Target, the C-type lysozyme inhibitor domain-containing protein of Bacteriovorax stolpii: MLYMKTLMIIALFSFSLNAYSLEKYVCTTGNLKLEITVTEEPEGKFVHWILGLIKDESASLDGRGRWQKEVESDDAFSAYNEETAIAYKNKRAVFVNGTNLGDAILFPVCVAL

Starting antibody Fv: VH: EVQLQQSGAELVRPGALVKLSCKASGFKFEFYFMHWVKQRPEQGLELIGWILPDDIFKIYDPKFQDKASITADTSSNTAYLQLSSLTSEDTAVYYCARLFSSPNDYWGQGTTLTVSS VL: DIKMTQSPSSMSASLGESVTITCKASRDLKGSGSWYQQKPWKSPKTLIYYMSKKADGVPSRFSGSGSGQDYSLTISSLESDDTATYYCLQGRFLFATFGSGTKLELK

The predicted pose of the binder on its target:
């Protein structure tokens, strides 16, 4: 009975919102910060990311893409748009900007919020 | 010096599966994206996808999403391209490459795949 | 999808001449254009990146120029070793797009 009520609340919450956050991560390396937010949206599961400086929030590069599960791990996912991509795995992340300018930024430390 | 050594030519039947390899040396394999490129005479060069080793990041061009599987193994410094459900359209030369890694790109010697009906 | 239009598709030129190969993208590349050389039976080799920067070891007779959607490769003082197919590539977007190639033959 309690389990059924919990499932109903989760289901109603999912249907009654345009979007809501499922997971949030903050990843850092040097002076850089990558914020990752996984959302449930009407069109499915998405990832939002903001790459910026830790001490200067005015300088950021953001993106959004459809959440893509990595087959071999439940705690790994990626997303991309036309120009940028992110991947998250085991409390680490990578940010990619373009193919020809696509030096990866590796984030060795990510913290769930 | 950087070297990318690819596996030998393959002759396979339609519907089969093949796994091509690319062994890297002369650099820290885990720090560089490895790319796979398909070349057919009339179609030119096509990017299949790329990977950051130990499968931290991989991405596929949508045209190859259901055809290709890319993996990499840092213990052997080897990248792999698996192609499934082979057809005559998969007959091509396949290159592995370390691209966009200023100041130089590096290419393997290519692997010829022939799908014969 | 980004379309790359490379021209000409082929050309023939004499030793010592200067030739120019052009590439036009369907969208602004924000400087992310490059050029590759592929000699017969060889893998491609990078010549130019960022529209105009030569890769290491590329002879001075190769130069790149352009911006936005249009960029070109110029080969001055052609040598017989320049017989190859030349490809442009855009790298602004995650899925690189190659031009169709220009086959250069020395007369």
């Amino acid at each position: 009975m309690l389990y059924m009520k919990t499932l109903m609340i989760i289901a109603l919450f999912s249907f009654s919102l345009n979007a809501y956050s499922l997971e949030k991560y903050v990843c850092t390396t040097g002076n850089l910060k990558l914020e990752i937010t996984v959302t449930e949206e009407p069109e499915g599961k998405f990832v939002h990311w903001i790459l910026g400086l830790i001490k200067d929030e005015s300088a950021s590069l953001d993106g959004r893409g459809r959440w893509q599960k990595e087959v071999e791990s439940d705690d790994a996912f990626s997303a991309y748009n036309e120009e940028t991509a992110i991947a998250y795995k085991n409390k680490r992340a990578v940010f990619v900007n373009g193919t020809n300018l696509g030096d990866a930024i590796l984030f060795p430390v990510c913290v769930a919020l | 010096e950087v070297q990318l050594q690819q596996s030998g030519a393959e002759l396979v039947r339609p519907g089969a599966l093949v796994k091509l390899s690319c062994k890297a040396s002369g650099f820290k394999f885990e720090f560089y994206f490895m790319h796979w490129v398909k070349q057919r005479p009339e179609q030119g060069l096509e990017l299949i996808g790329w990977i950051l080793p130990d499968d931290i990041f991989k991405i596929y061009d949508p045209k190859f999403q259901d055809k290709a599987s890319i993996t990499a193994d840092t213990s052997s410094n080897t990248a792999y391209l698996q192609l499934s459900s082979l057809t005559s359209e998969d007959t091509a030369v396949y290159y592995c490459a370390r691209l966009f890694s200023s100041p130089n790109d590096y290419w393997g010697q290519g692997t010829t795949l022939t799908v014969s009906s | 999808d980004i379309k790359m239009t490379q021209s000409p598709s082929s050309m023939s030129a004499s030793l010592g001449e200067s030739v120019t190969i052009t590439c036009k993208a369907s969208r602004d590349l924000k400087g992310s254009g490059s050029w590759y050389q592929q000699k017969p039976w060889k893998s491609p080799k990078t010549l130019i990146y960022y529209m105009s920067k030569k890769a290491d070891g590329v002879p001075s007779r190769f130069s790149g120029s352009g911006s936005g959607q249009d960029y070109s490769l110029t080969i001055s003082s052609l040598e017989s070793d320049d017989t190859a197919t030349y490809y442009c590539l855009q790298g602004r977007f995650l899925f690189a797009t190659f031009g169709s190639g220009t086959k250069l033959e020395l007369k």

The site spans a strand surface around target A85, A87, V94 and V96, with neighbouring loops carrying E82, E83, T99 and N100. H: and L: mark the binder's heavy and light chains, and unprefixed residues are the target's. Numbering is sequential along each chain, not an antibody scheme. All structures and binding effects here are computed, not measured. Each candidate is built on the parent, the best design so far.

## Candidate 1

The edits are H:I56L/L:S32G/L:G91S. H:I56 in CDR-H2 grazes A87, K89, R92 and V94, L:S32 brushes N100, and L:G91 forms backbone hydrogen bonds with T99 and N100. Predicted recognition of the target stays about the same, so the parent is kept. H:L56 rests against K89 and V94, L:G32 loses touch, and L:S91 bonds only to T99. Small gains and losses may cancel.

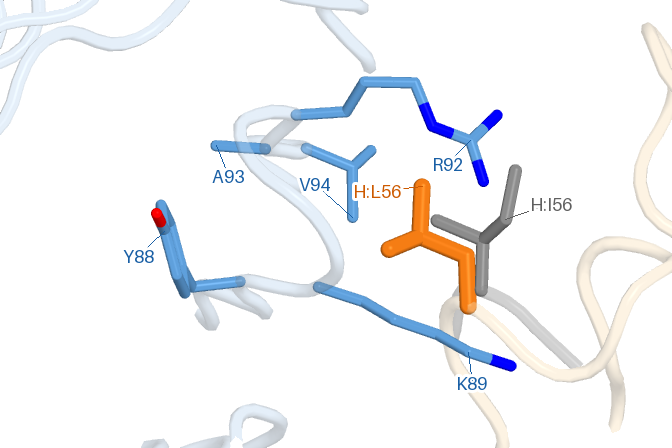
H:I56L near K89 and V94, with the old side chain gray, the new one orange and target residues blue. Only one of the repeated predictions is pictured each time, with dashes for its possible hydrogen bonds; the text goes by what most predictions agree on, which may be fewer bonds.

## Candidate 2

H:I56Y/H:F57G/L:S32L changes two of those marginal positions and H:F57, which lies across A85, A87, V94 and V96. This variant is the weaker predicted binder and is dropped. It cannot be placed reliably, though losing the ring that covers the hydrophobic strands is a plausible cause.

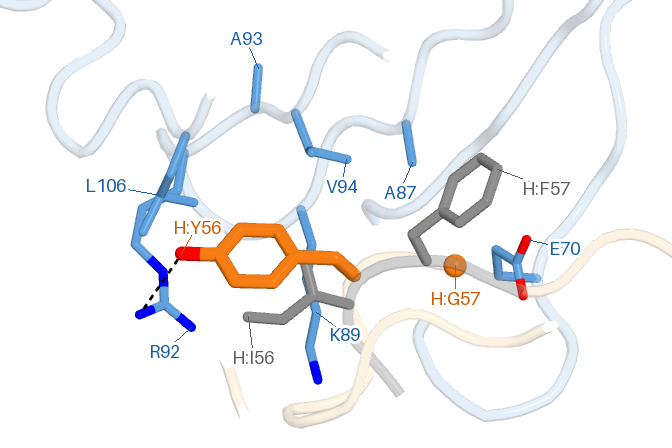
H:I56Y/H:F57G near A87, K89 and V94.

## Candidate 3

H:F33Y/H:I56V alters a CDR-H1 ring resting on V96 and A104, along with the loosely engaged H:I56. The pair is predicted to make the antibody bind worse and is not kept. H:Y33 adds L101, H:V56 grazes A87 and V94, and L:G91 loses its bond to N100. The hydroxyl may suit this nonpolar spot poorly, but the contacts give no clear explanation.

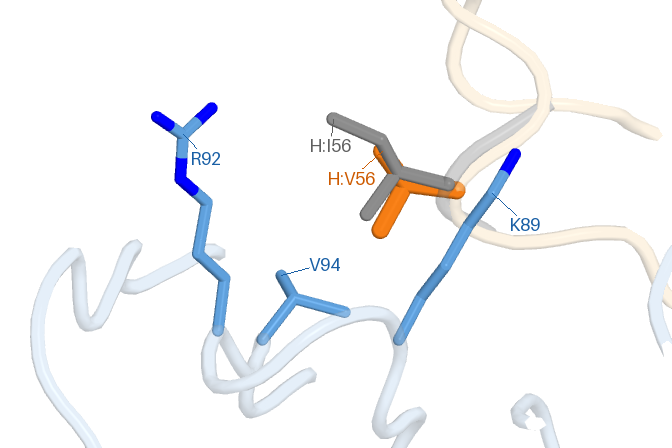
H:I56V near K89, R92 and V94.

## Candidate 4

In H:K58N/L:L94F, the old lysine only brushes E70. L:L94 in CDR-L3 nestles among Y80, E82, E83, T84, A85 and G98, and its backbone bonds to E82 and T99. The variant is expected to associate far less readily, so the parent stays. No dependable pose emerges. A rigid ring may fit badly in the leucine's niche.

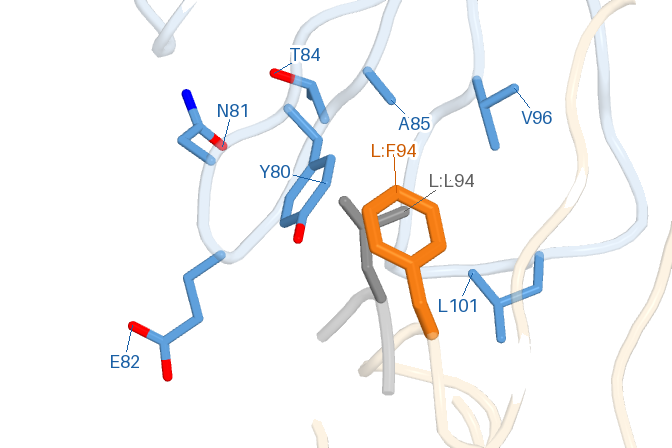
L:L94F near Y80, E82, T84 and A85.

## Candidate 5

H:I56D/L:R92N replaces the peripheral isoleucine and a CDR-L3 arginine that forms a salt bridge with E83. With these edits, the antibody becomes a much weaker predicted binder, and they are discarded. Its placement is uncertain. Removing a positive charge and adding a negative one may both be costly against a site with several glutamates.

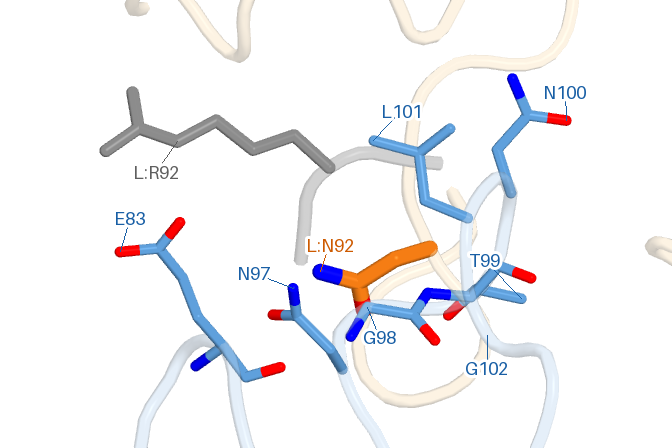
L:R92N near E83 and T99, with the variant overlaid on the parent's pose.

## Candidate 6

The edits are H:K28N/H:D55L/H:S102N. H:K28 and H:S102 have no lasting target contact, while H:D55 sits near the like-charged E72. Predicted recognition improves, and this becomes the parent.

H:L55 settles against K89 and A93, H:N102 brushes N100, and H:N28 stays free. H:L52 now reaches V94, although hydrogen bonds to K89, T99 and N100 are lost. Trading charge repulsion for nonpolar contact is the likeliest benefit, but no edit is tested alone.

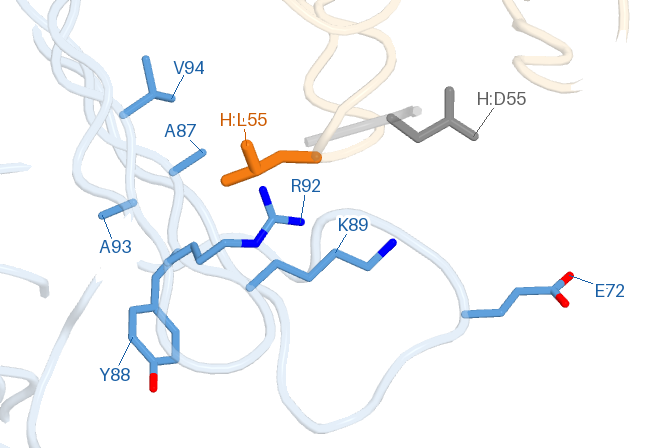
H:D55L near E72, K89 and A93.

## Candidate 7

L:R92F/L:F93Y/L:L94F rewrites the CDR-L3 stretch lying along E82 and E83, including the salt bridge and the nestled leucine. The variant is the weaker binder in the model and is set aside. L:F92 touches E83 without charge pairing, L:Y93 leaves E82, and L:F94 keeps its backbone bond but loses Y80 and G98. Aromatic bulk seems a poor substitute for charge and fit.

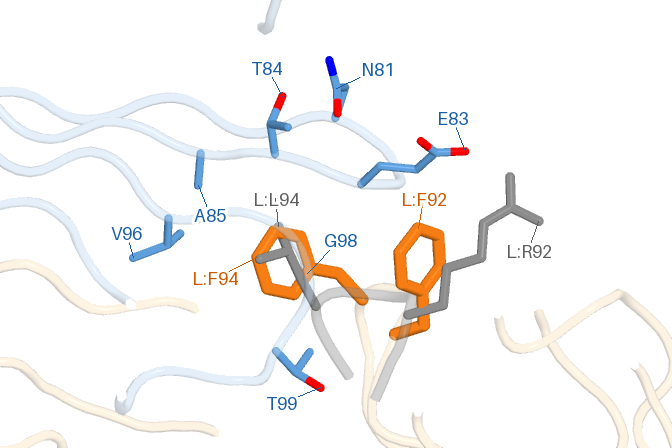
L:R92F/L:L94F near E83, T84 and A85.

## Candidate 8

H:F33H/H:I59P changes the ring now covering V96, L101 and A104, and an isoleucine leaning on Y80. The edits make predicted binding worse, and the parent remains. H:H33 only skims A104, H:P59 makes no stable contact, and H:F57 loses V94. Reduced hydrophobic coverage probably explains the decline.

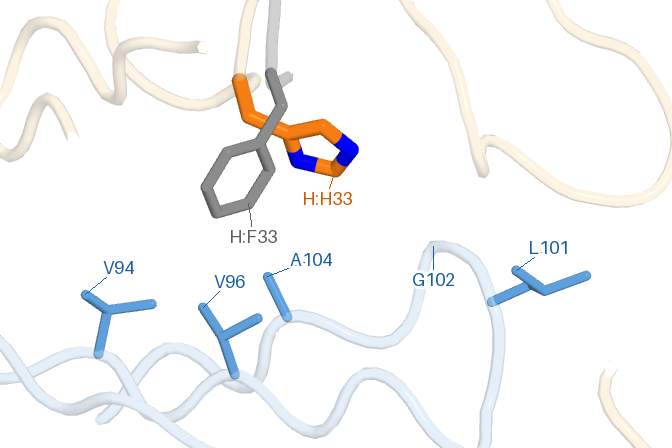
H:F33H near V96, L101 and A104.

## Candidate 9

H:F33K/H:L55K puts lysines in place of the ring over V96 and the leucine against K89 and A93. This variant is predicted to associate far less readily and is dropped. H:K33 merely grazes V96 and N100, while H:K55 turns to E72. Charged side chains appear unable to replace the nonpolar packing, even with a glutamate nearby.

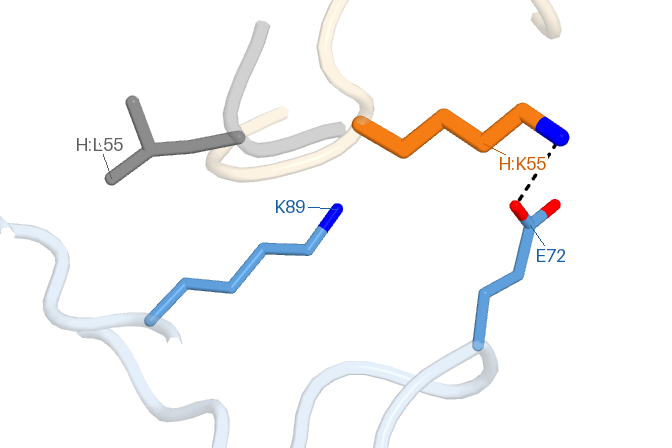
H:L55K near E72 and K89, with the parent overlaid on the variant's pose.

## Candidate 10

L:L94S/L:A96G shrinks the leucine between Y80 and the E82 loop, and an alanine resting on T99. Once they are introduced, predicted binding is far weaker, so neither is kept. L:S94 skims Y80, N81 and T99 and loses the backbone bond to E82, while L:G96 only brushes T99. The smaller residues probably leave the niche unfilled.

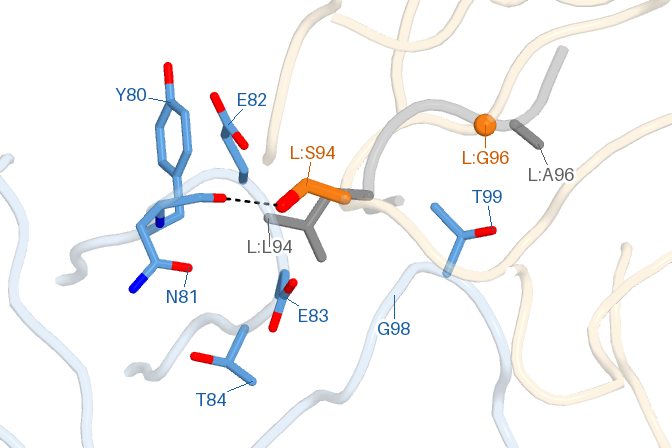
L:L94S/L:A96G near Y80, E82 and T99.

## Candidate 11

The edits are H:I56T/L:F93T. H:I56 now grazes E70 and K89, and L:F93 lies against E82 and E83. Recognition is predicted to improve, making this the parent.

H:T56 meets V71, and L:T93 keeps contact with E82. L:D1 gains a hydrogen bond to E82 involving the backbone, and H:F57 gains V96. Small polar residues may suit these charged margins, though their contributions cannot be separated.

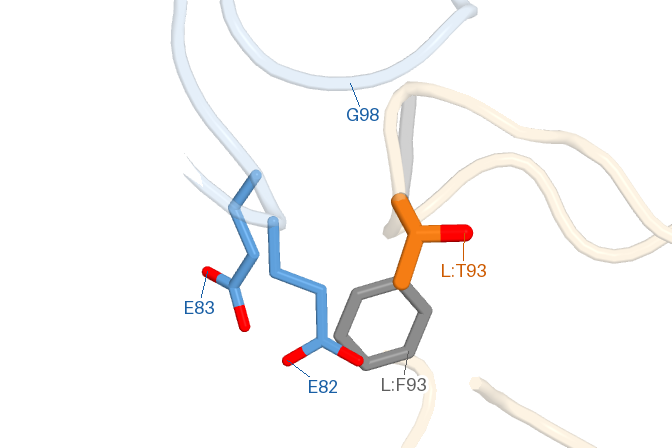
L:F93T near E82 and E83.

## Candidate 12

H:L52I/H:F57G/H:F100W changes three contact residues. H:L52 touches V94, and H:F57 spans S78, A85, I86, A87, V94 and V96. H:F100 in CDR-H3 lies on the T99 loop, with a backbone bond to G102. The variant is by far the weaker predicted binder and is not kept.

H:I52 retains V94, and H:W100 touches L101 and G102 without that bond. H:G57 only skims E70 and A87. As in candidate 2, stripping this side chain from the strands is the main suspect.

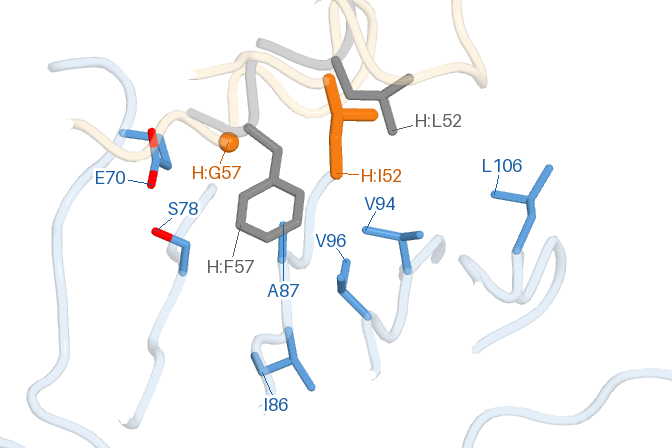
H:L52I/H:F57G near A87, V94 and V96.

## Candidate 13

In H:F33W/H:D54S/H:K58R, the old residues respectively cover V96, L101 and A104, form a salt bridge with R92, and brush E70. The edits are expected to worsen binding, so the parent stays. H:R58 pairs with E70, but H:S54 gives up R92 and H:W33 loses A104. H:L55 and H:F57 also shed strand contacts, suggesting that new charge pairing does not repay the disruption.

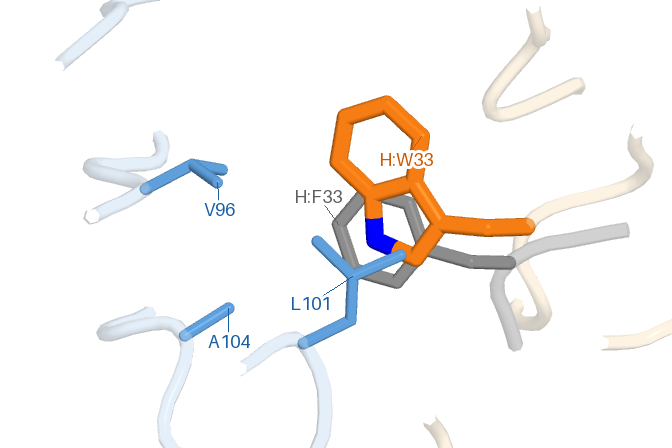
H:F33W near V96, L101 and A104.

## Candidate 14

H:F31I/H:F33L/H:F57L makes three aromatic positions aliphatic. H:F31 has no lasting contact, while H:F33 and H:F57 flank V96 on the hydrophobic surface. The variant is predicted to associate more readily and becomes the parent.

H:I31 reaches L106, H:L33 keeps only V96, and H:L57 retains all the ring's partners except S78. H:L52 gains A104 and H:L55 gains R92 and V94, though hydrogen bonds to G102 and D103 disappear, as does L:L94's contact with Y80. Together, the smaller side chains may let the heavy chain sit more snugly.

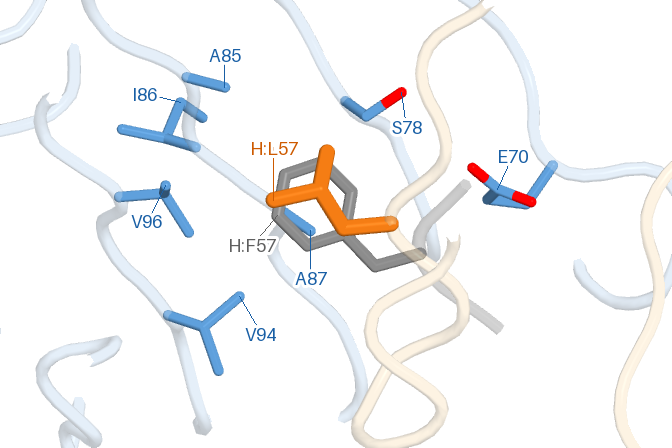
H:F57L near A85, A87, V94 and V96.

## Candidate 15

H:L57Y/L:G33L/L:L94A changes the leucine across the strands, a CDR-L1 glycine without stable target contact, and the leucine against E82 through A85. With them, the antibody becomes a far weaker predicted binder, and they are discarded. No reliable pose is found. Disturbing both contact leucines could account for this, as could crowding within the antibody at L:33.

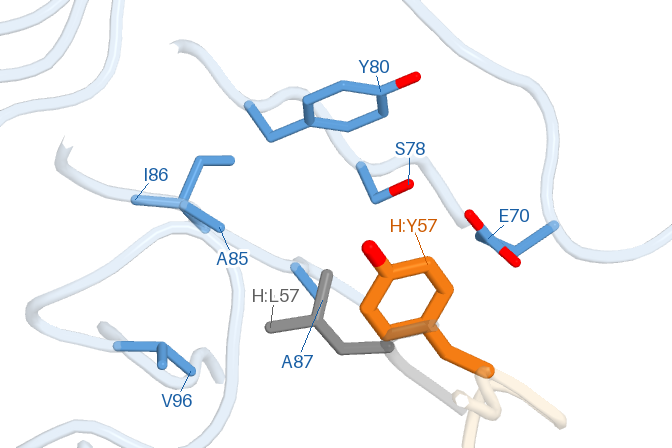
H:L57Y near A85, A87 and V96.

## Final design and target preferences

Candidate 14 is the best overall, with much better predicted binding than the start and a confidently modelled interface. It carries H:K28N/H:F31I/H:F33L/H:D55L/H:I56T/H:F57L/H:S102N/L:F93T.

Final sequence: VH: EVQLQQSGAELVRPGALVKLSCKASGFNFEIYLMHWVKQRPEQGLELIGWILPDLTLKIYDPKFQDKASITADTSSNTAYLQLSSLTSEDTAVYYCARLFSNPNDYWGQGTTLTVSS VL: DIKMTQSPSSMSASLGESVTITCKASRDLKGSGSWYQQKPWKSPKTLIYYMSKKADGVPSRFSGSGSGQDYSLTISSLESDDTATYYCLQGRTLFATFGSGTKLELK

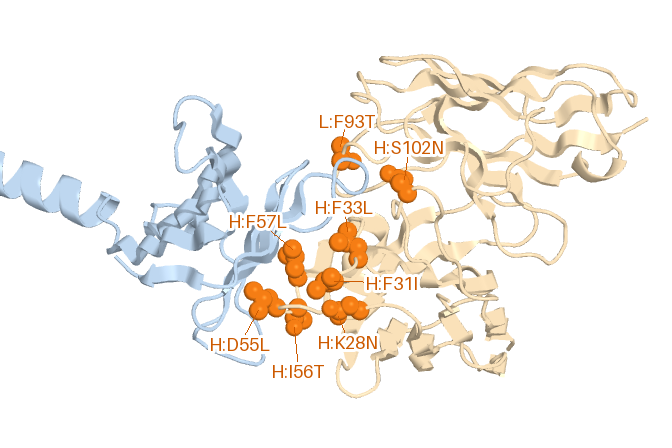
The final complex, with the target pale blue, the binder pale orange and side chains that differ from the start as orange spheres.

The predictions favor medium-sized aliphatic side chains over the target's strands. Leucines at H:33, H:52, H:55 and H:57 cover the patch around A87, V94 and V96, with H:W50 also on V96 and H:I31 on L106. H:I59 and L:F95 supply nonpolar contact with Y80.

At the edges, they favor complementary charge: L:R27 with E82, L:R92 with E83, and H:D54 with R92. Threonine suits H:56 and L:93, and the L:G91 backbone bonds to T99. Leucine appears to fit L:94, since every candidate replacing it, with a larger or smaller residue, fares worse.

Changes to avoid appear to be glycine at H:57, charge at H:55, polar or larger side chains at H:33, and loss of the salt bridges. Because edits are always combined, these preferences are inferred from patterns across candidates.